A binder for this site on a bacterial HNH endonuclease had to cover two different hydrophobic surfaces, one built from strands and the other around a short helix, while accommodating the acidic and basic groups at their edges. The candidate was an 80-residue helical minibinder. All structures and binding effects described here were computed, and none was measured.

Target sequence: MDERNFYDEREVTKNLTLMCPSCKQESSYPIRWKQRTKKSALPRGASEEDKKHFAVARSYMVRVDDLVACRKCRKRIEITGQSVVLSAGAAAPQGDVDPDTFFNR

Starting binder: HRPISRRAFIRELRLAAVMLRGYLEVYLGARGRSIKGAPKIVEELRDRYVDMLLREARREYGIDDRKLVRSVLVKFLAAQ

Co-folded model of the target and the binder:
């Protein structure tokens, strides 16, 4: 089962203040993220392997945008910092997992 | 080998780190421990996962940079 089936996904815009390295102008920019919220349960027919991977899955946000154009000089501003951040999920992790199964030796 | 930019590779490592974090929470939680309370166990399991990710990176992308892989996972776990 594709890992994307573990989550409900929606796009979220969050403002980020960035300083342009060229002209030194600080401005606020709308930055797109994908919020991936862990489902409460997998659909029927999920394999045991899918259930083990789902058990350890966590809700997270991943940043979509890597660059913005400066509002003043239009030069590119590279967005640095965290591109993946953990977030609250709908379901808590449960059960026990075998390290060998998770790590694929 | 598949091509990948450094930025995209680091993003993939961060996504893998989400899974490691979830694994650690389940594994330690079942044993009455926390990530903060079990630094030796966390380090050991993290380094096993680093070795797995490095093998995959070599195979998929031809990237053989254990220091980068380890640093991304260490930083992610510390920040979360």
């Amino acid at each position: 089962m594709d890992e994307r089936n573990f989550y409900d996904e929606r796009e979220v815009t969050k403002n980020l203040t960035l300083m342009c390295p060229s002209c030194k102008q600080e401005s606020s920019y709308p930055i797109r993220w994908k919020q991936r919220t862990k489902k409460s349960a997998l659909p029927r027919g999920a394999s045991e392997e899918d259930k083990k991977h789902f058990a350890v899955a966590r809700s997270y946000m991943v940043r979509v945008d890597d660059l913005v154009a400066c509002r003043k000089c239009r030069k590119r501003i590279e967005i640095t910092g965290q591109s993946v951040v953990l977030s609250a999920g709908a379901a808590a992790p449960q059960g026990d997992v075998d390290p060998d199964t998770f790590f694929n030796r | 080998h598949r091509p990948i930019s450094r930025r995209a590779f680091i993003r993939e490592l961060r996504l893998a780190a989400v899974m490691l974090r979830g694994y650690l929470e389940v594994y330690l939680g079942a044993r009455g421990r926390s990530i903060k309370g079990a630094p030796k166990i966390v380090e050991e399991l993290r380094d096993r996962y680093v070795d797995m990710l490095l093998r995959e990176a070599r195979r998929e992308y031809g990237i053989d940079d254990r220091k980068l892989v380890r640093s991304v996972l260490v930083k992610f776990l510390a920040a979360q």

The binder's first helix ran across both surfaces, from the target's strand residues Y60, V62, V84 and L86 to its helical residues P99, F102 and F103. The second helix lay against the two phenylalanines, and the third against the strands. Each variant was made from the running best, initially the starting binder, and compared with it.

The first mutation, A30G, removed a methyl group in helix 1 that only grazed the target's G95. Predicted binding was essentially unchanged, and alanine stayed. Glycine made no lasting contact, suggesting that the methyl contributed little.

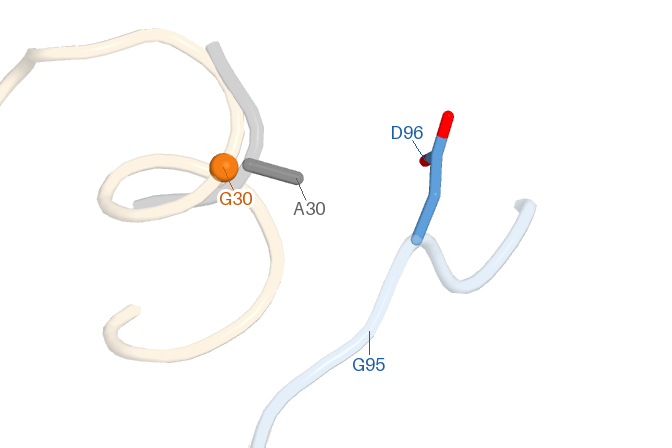
A30G near target G95 and D96, with the old side chain gray, the new one orange and target residues blue. Here and below, any dashes link polar atoms that lie close in one sampled model; the discussion ignores those that don't recur across predictions.

In helix 3, F76L replaced a ring that rested on the target's V84 and L86. Predicted affinity decreased, so phenylalanine was retained. Leucine had no stable contact with the target, and binder R7 lost its salt bridge to target E78. The smaller side chain probably could not span the distance to the strand.

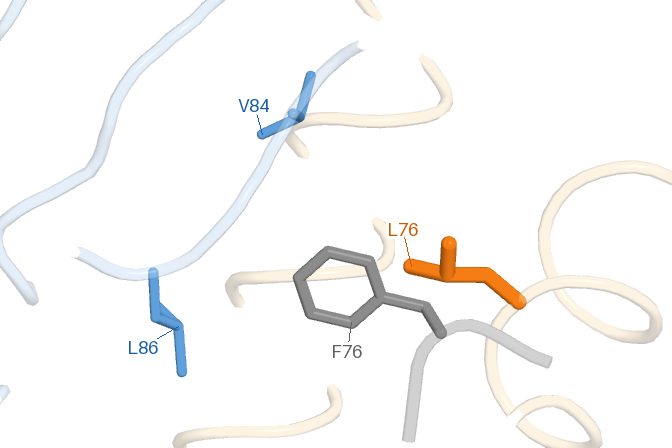
F76L beside target V84 and L86.

L20S/R31L changed two helix 1 residues: L20 brushed the target's F102 and F103, and R31 formed a salt bridge with its D96. The predicted loss was large, and the pair was dropped. The variant could not be placed reliably on the target. Either the missing charge pair or a polar serine in a hydrophobic position could have been responsible.

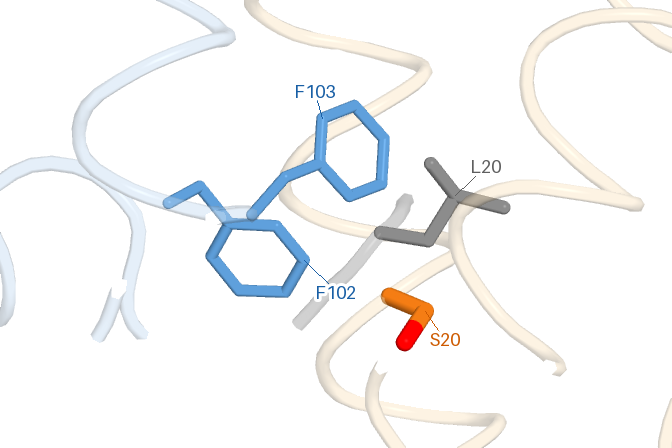
L20S near target F102 and F103.

M19E put an acid in helix 1 where methionine had leaned on the target's F102. Predicted binding was improved, and this became the running best. Glutamate kept the F102 contact while adding a hydrogen bond to target H53 and a salt bridge to target R105. It seemed to suit the border of the hydrophobic patch, offering methylene groups to the ring and a carboxylate to the polar neighbours.

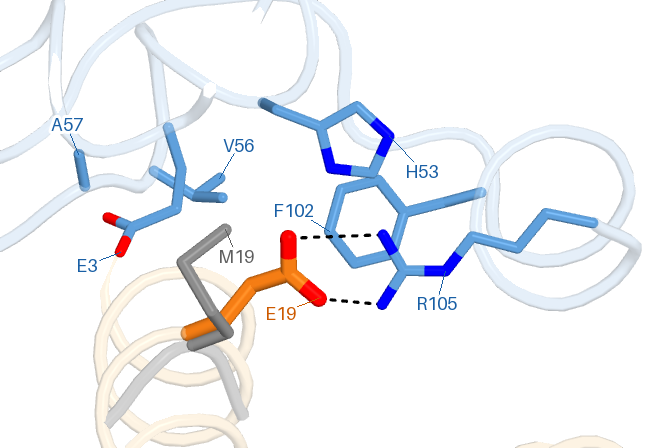
M19E among target H53, V56, F102 and R105.

R48K/Q80F altered helix 2 and the binder's C terminus. R48 had paired with the target's D100 and lain against its F103, while Q80 touched target L86 and hydrogen-bonded to its backbone. This variant was expected to be a much weaker binder and was set aside. No dependable binding mode emerged. Lysine lacks arginine's flat guanidinium group and the phenylalanine side chain lacks glutamine's amide, but their effects could not be separated.

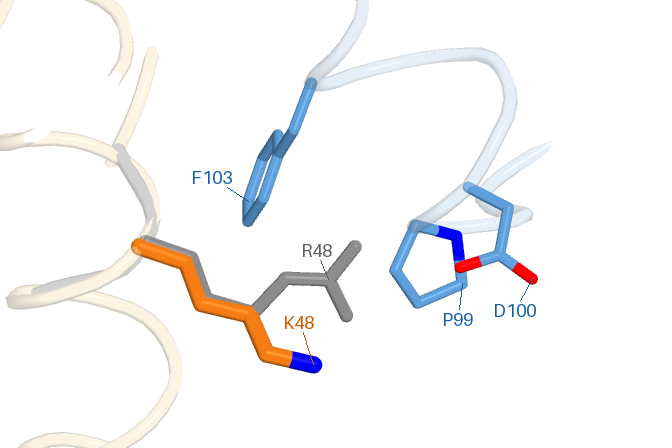
R48K, laid onto the earlier design's pose, with target P99, D100 and F103.

Near the start of helix 1, R7K replaced an arginine that formed salt bridges with both D66 and E78 of the target. Predicted affinity fell sharply, and arginine stayed. The binder's position became uncertain even though its charge was conserved. In this background, the broader guanidinium group may have been needed to engage both acids.

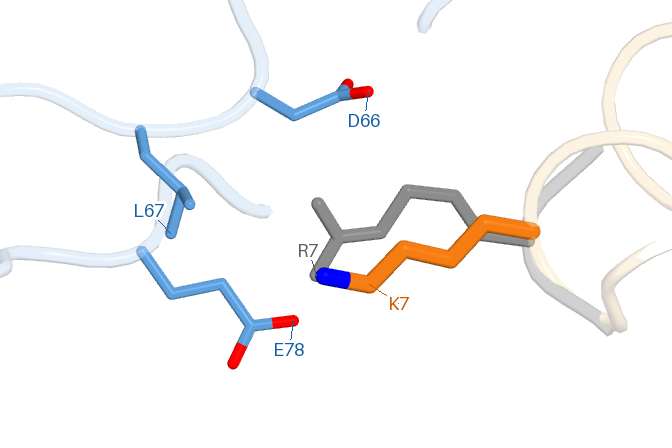
R7K, laid onto the earlier design's pose, with target D66, L67 and E78.

V18I/L45F enlarged two hydrophobic residues. V18 in helix 1 sat against the target's R58, Y60 and L86, and L45 in helix 2 against its P99 and F103. Predicted binding was greatly reduced, and neither mutation was kept. Both new residues retained those partners, and I18 also reached target V84, while binder F76 lost target L86. Crowding was possible, but the contacts did not explain so large an effect.

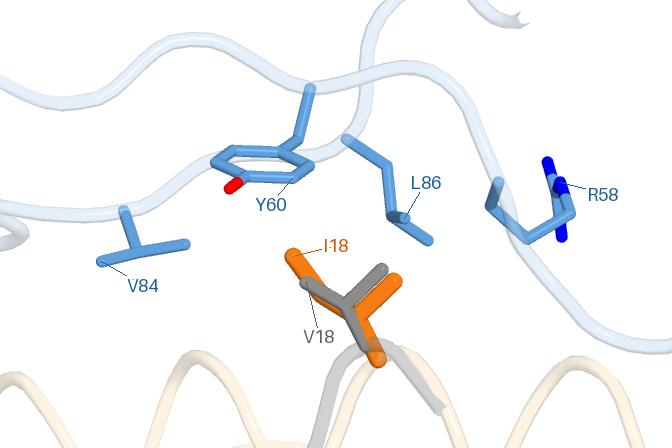
V18I among target R58, Y60, V84 and L86.

V18Y changed that valine alone, directing a phenol ring toward the target's R58, Y60 and L86. The result was a large predicted loss, and valine remained. No convincing complex was obtained, plausibly because tyrosine was too bulky to let the helix settle against the strands.

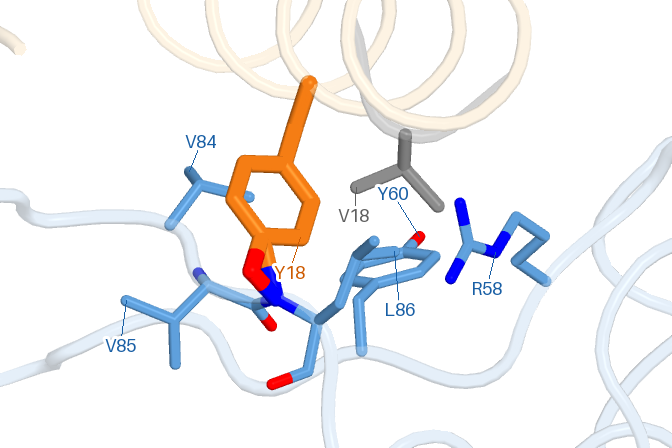
V18Y with target R58, Y60, V84 and L86.

R48M removed the charge from the helix 2 arginine that contacted the target's D100 and F103. Predicted affinity was far lower, so the running best stood. The variant had no well-defined placement. Methionine can lie against an aromatic ring but cannot form a salt bridge, which pointed to the importance of arginine's pairing with the aspartate.

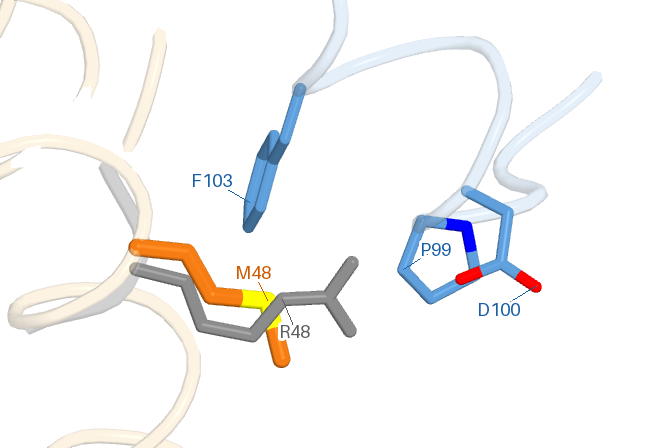
R48M, laid onto the earlier design's pose, with target P99, D100 and F103.

L15I moved the branch point of a helix 1 side chain lying on the target's Y60 and V84. Predicted affinity increased, and I15 joined E19 in the running best. Isoleucine touched the same two residues. A subtle difference in fit was conceivable, although the contacts offered no clear reason.

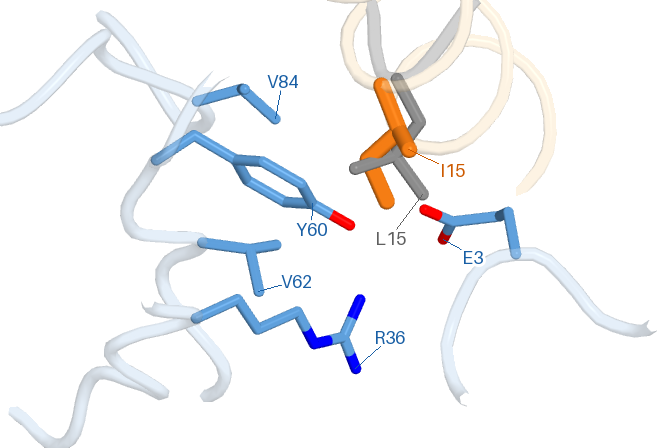
L15I beside target Y60, V62 and V84.

Next door, R14E reversed the charge of a residue that hydrogen-bonded to the target's S83 and touched its V84. Predicted binding was about the same, and R14 was retained. Glutamate contacted target Q82 and V84 and accepted hydrogen bonds from the backbone of S83 and V84. This uncharged stretch apparently accommodated a long polar side chain of either sign.

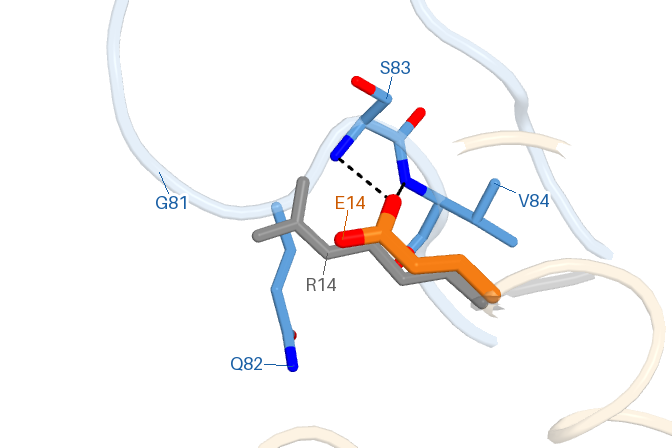
R14E alongside target G81, Q82, S83 and V84.

R11K/Y23M changed helix 1 over both surfaces. R11 had touched the target's V62 and paired with its D66. Y23 had nestled among target V56, V97, P99, F102 and F103, with a hydrogen bond to the V97 backbone. The variant was expected to be a stronger binder and became the running best. Lysine kept both partners and added a hydrogen bond to the backbone of target R63. Methionine gave up V97 but held the others, while binder V26 and A30 gained contact with target D96. A flexible side chain may have let the helix settle better, though this variant alone could not apportion the credit.

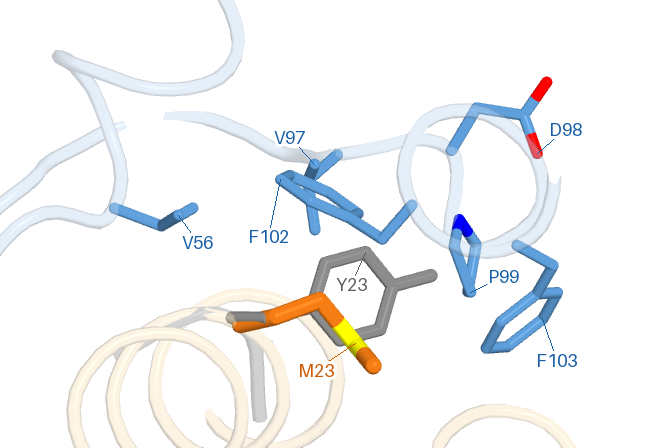
Y23M among target V56, V97, P99, F102 and F103.

E19Q/M23F neutralized the glutamate that engaged the target's H53, F102 and R105, and put a ring where methionine met its V56, P99, F102 and F103. Predicted binding was reduced, and both mutations were discarded. Glutamine made only glancing contacts, losing the hydrogen bond and salt bridge. Phenylalanine left target V56 and reached V97 and D98, and binder R55 and Q80 lost hydrogen bonds to the target backbone. The missing charge was a plausible cause, but the rigid ring could also have contributed.

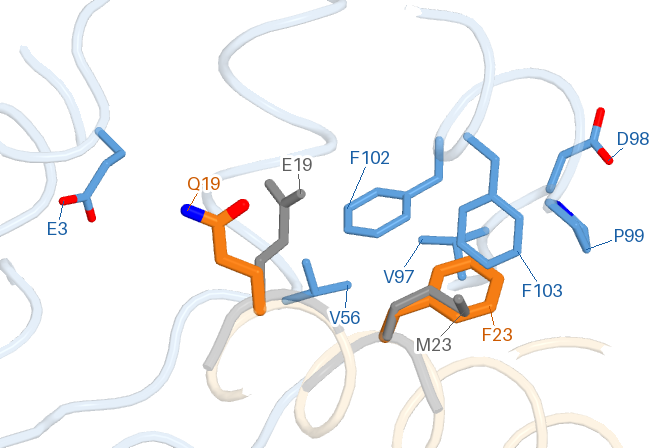
E19Q/M23F with target E3, V56, V97, D98, P99, F102 and F103.

K11R restored arginine where lysine contacted the target's V62, D66 and R63 backbone. Predicted affinity hardly moved, so lysine stayed. Arginine kept the packing and the salt bridge without the backbone hydrogen bond. Either base evidently served, implying that Y23M had supplied most of the predicted gain from R11K/Y23M.

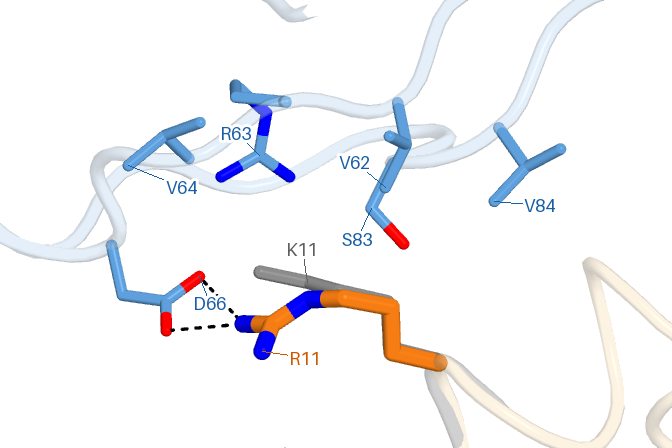
K11R near target V62, R63 and D66.

R7K was then made in the newer background, where R7 touched the target's D66 but formed a salt bridge only with its E78. This time predicted binding was effectively unchanged, and arginine was kept. Lysine reproduced both contacts, although binder K11 lost its salt bridge to D66. Perhaps lysine sufficed when position 7 paired with one acid, whereas earlier it had been replacing an arginine that paired with both.

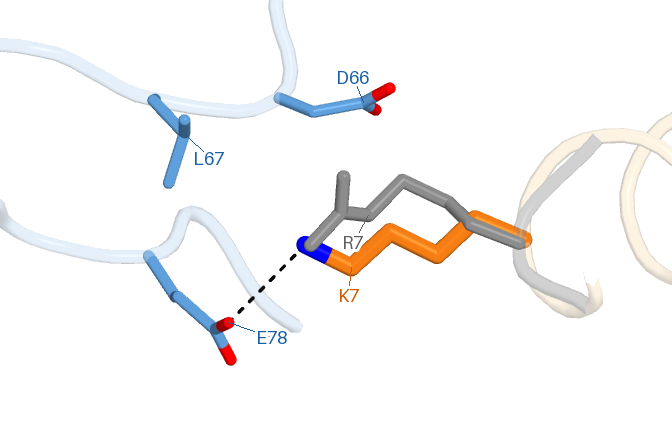
R7K beside target D66, L67 and E78.

R14E/V50I combined the charge reversal beside the target's S83 and V84 with a mutation at a helix 2 valine that had no persistent target contact. There was no appreciable predicted gain or loss, and neither was carried forward. Glutamate again hydrogen-bonded to the backbone of target S83 and V84, and I50 remained out of contact, consistent with tolerance at both positions.

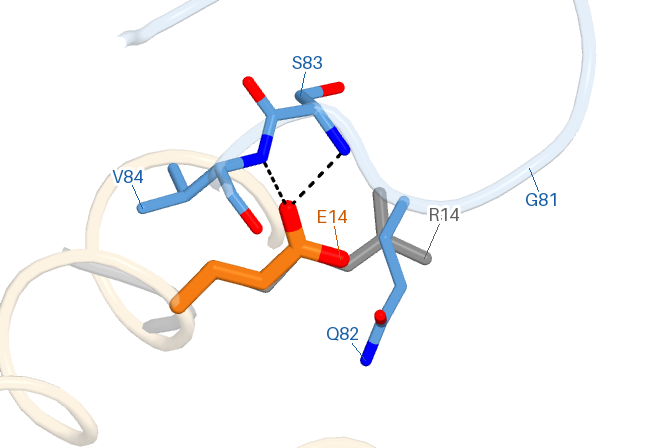
R14E with target G81, Q82, S83 and V84.

I15F introduced a ring where isoleucine rested on the target's Y60 and V84. Predicted affinity was lower, and isoleucine stayed. Phenylalanine additionally reached target V62, but binder R7 replaced K11 in the salt bridge to target D66, and binder V26 lost target P93. The extra bulk may have shifted the helix at the expense of contacts elsewhere.

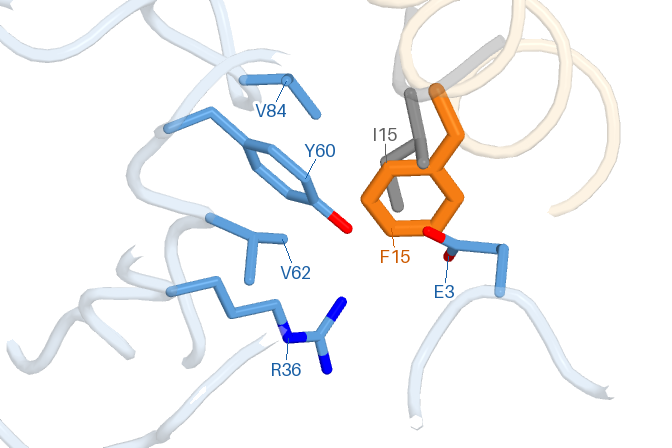
I15F beside target Y60, V62 and V84.

I15L returned leucine to the same place over the target's Y60 and V84. Predicted binding was comparable, leaving the running best as it was. Leucine touched both residues as well as target V62. The earlier predicted advantage of isoleucine therefore seemed to depend on the surrounding sequence.

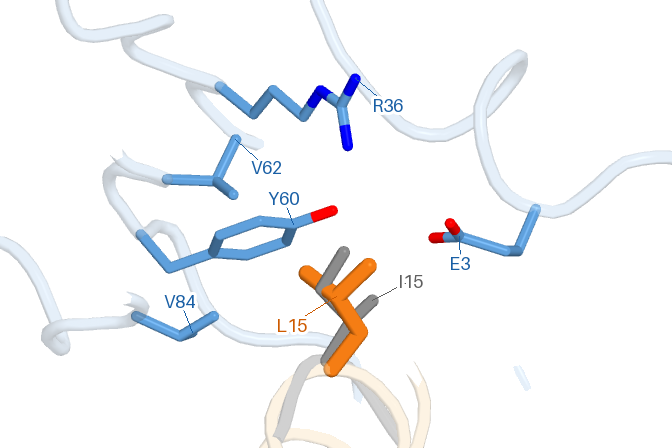
I15L beside target Y60, V62 and V84.

The best design overall was R11K/L15I/M19E/Y23M. Its interface was modelled with confidence, and its predicted affinity was far higher than that of the starting binder.

Final sequence: HRPISRRAFIKELRIAAVELRGMLEVYLGARGRSIKGAPKIVEELRDRYVDMLLREARREYGIDDRKLVRSVLVKFLAAQ

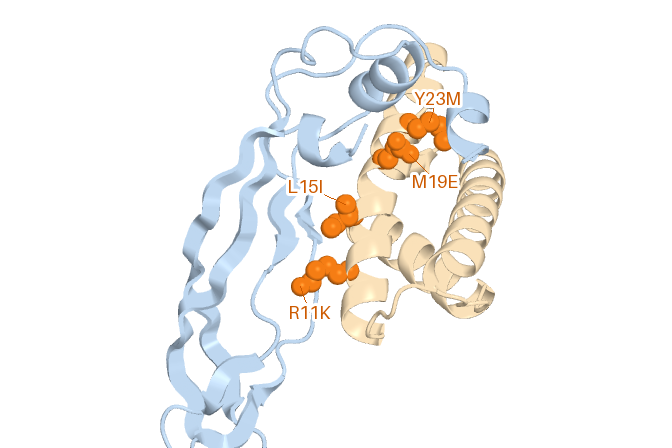
The final complex, with the target pale blue, the binder pale orange and the side chains that differ from the start as orange spheres.

The predictions favored a first helix with hydrophobic side chains of moderate size: isoleucine or leucine at binder position 15 and valine at 18 against the target's strands, and methionine at 23 against its V56, P99, F102 and F103. Phenylalanine at 15 and tyrosine at 18 were disfavored, as was enlarging 18 and 45 together. Position 76 in the third helix, by contrast, fared better with phenylalanine than with the smaller leucine.

Around this core, the predictions favored matched charges: glutamate at binder position 19 for target H53 and R105, arginine at 48 for target D100 and F103, and either lysine or arginine at 11 for target D66. Arginine was the safer choice at 7, facing target D66 and E78, while position 14 accepted arginine or glutamate. The predictions argued against methionine at 48 and against the combinations L20S/R31L, R48K/Q80F and E19Q/M23F, each of which altered a salt-bridging residue at the edge of the hydrophobic surface.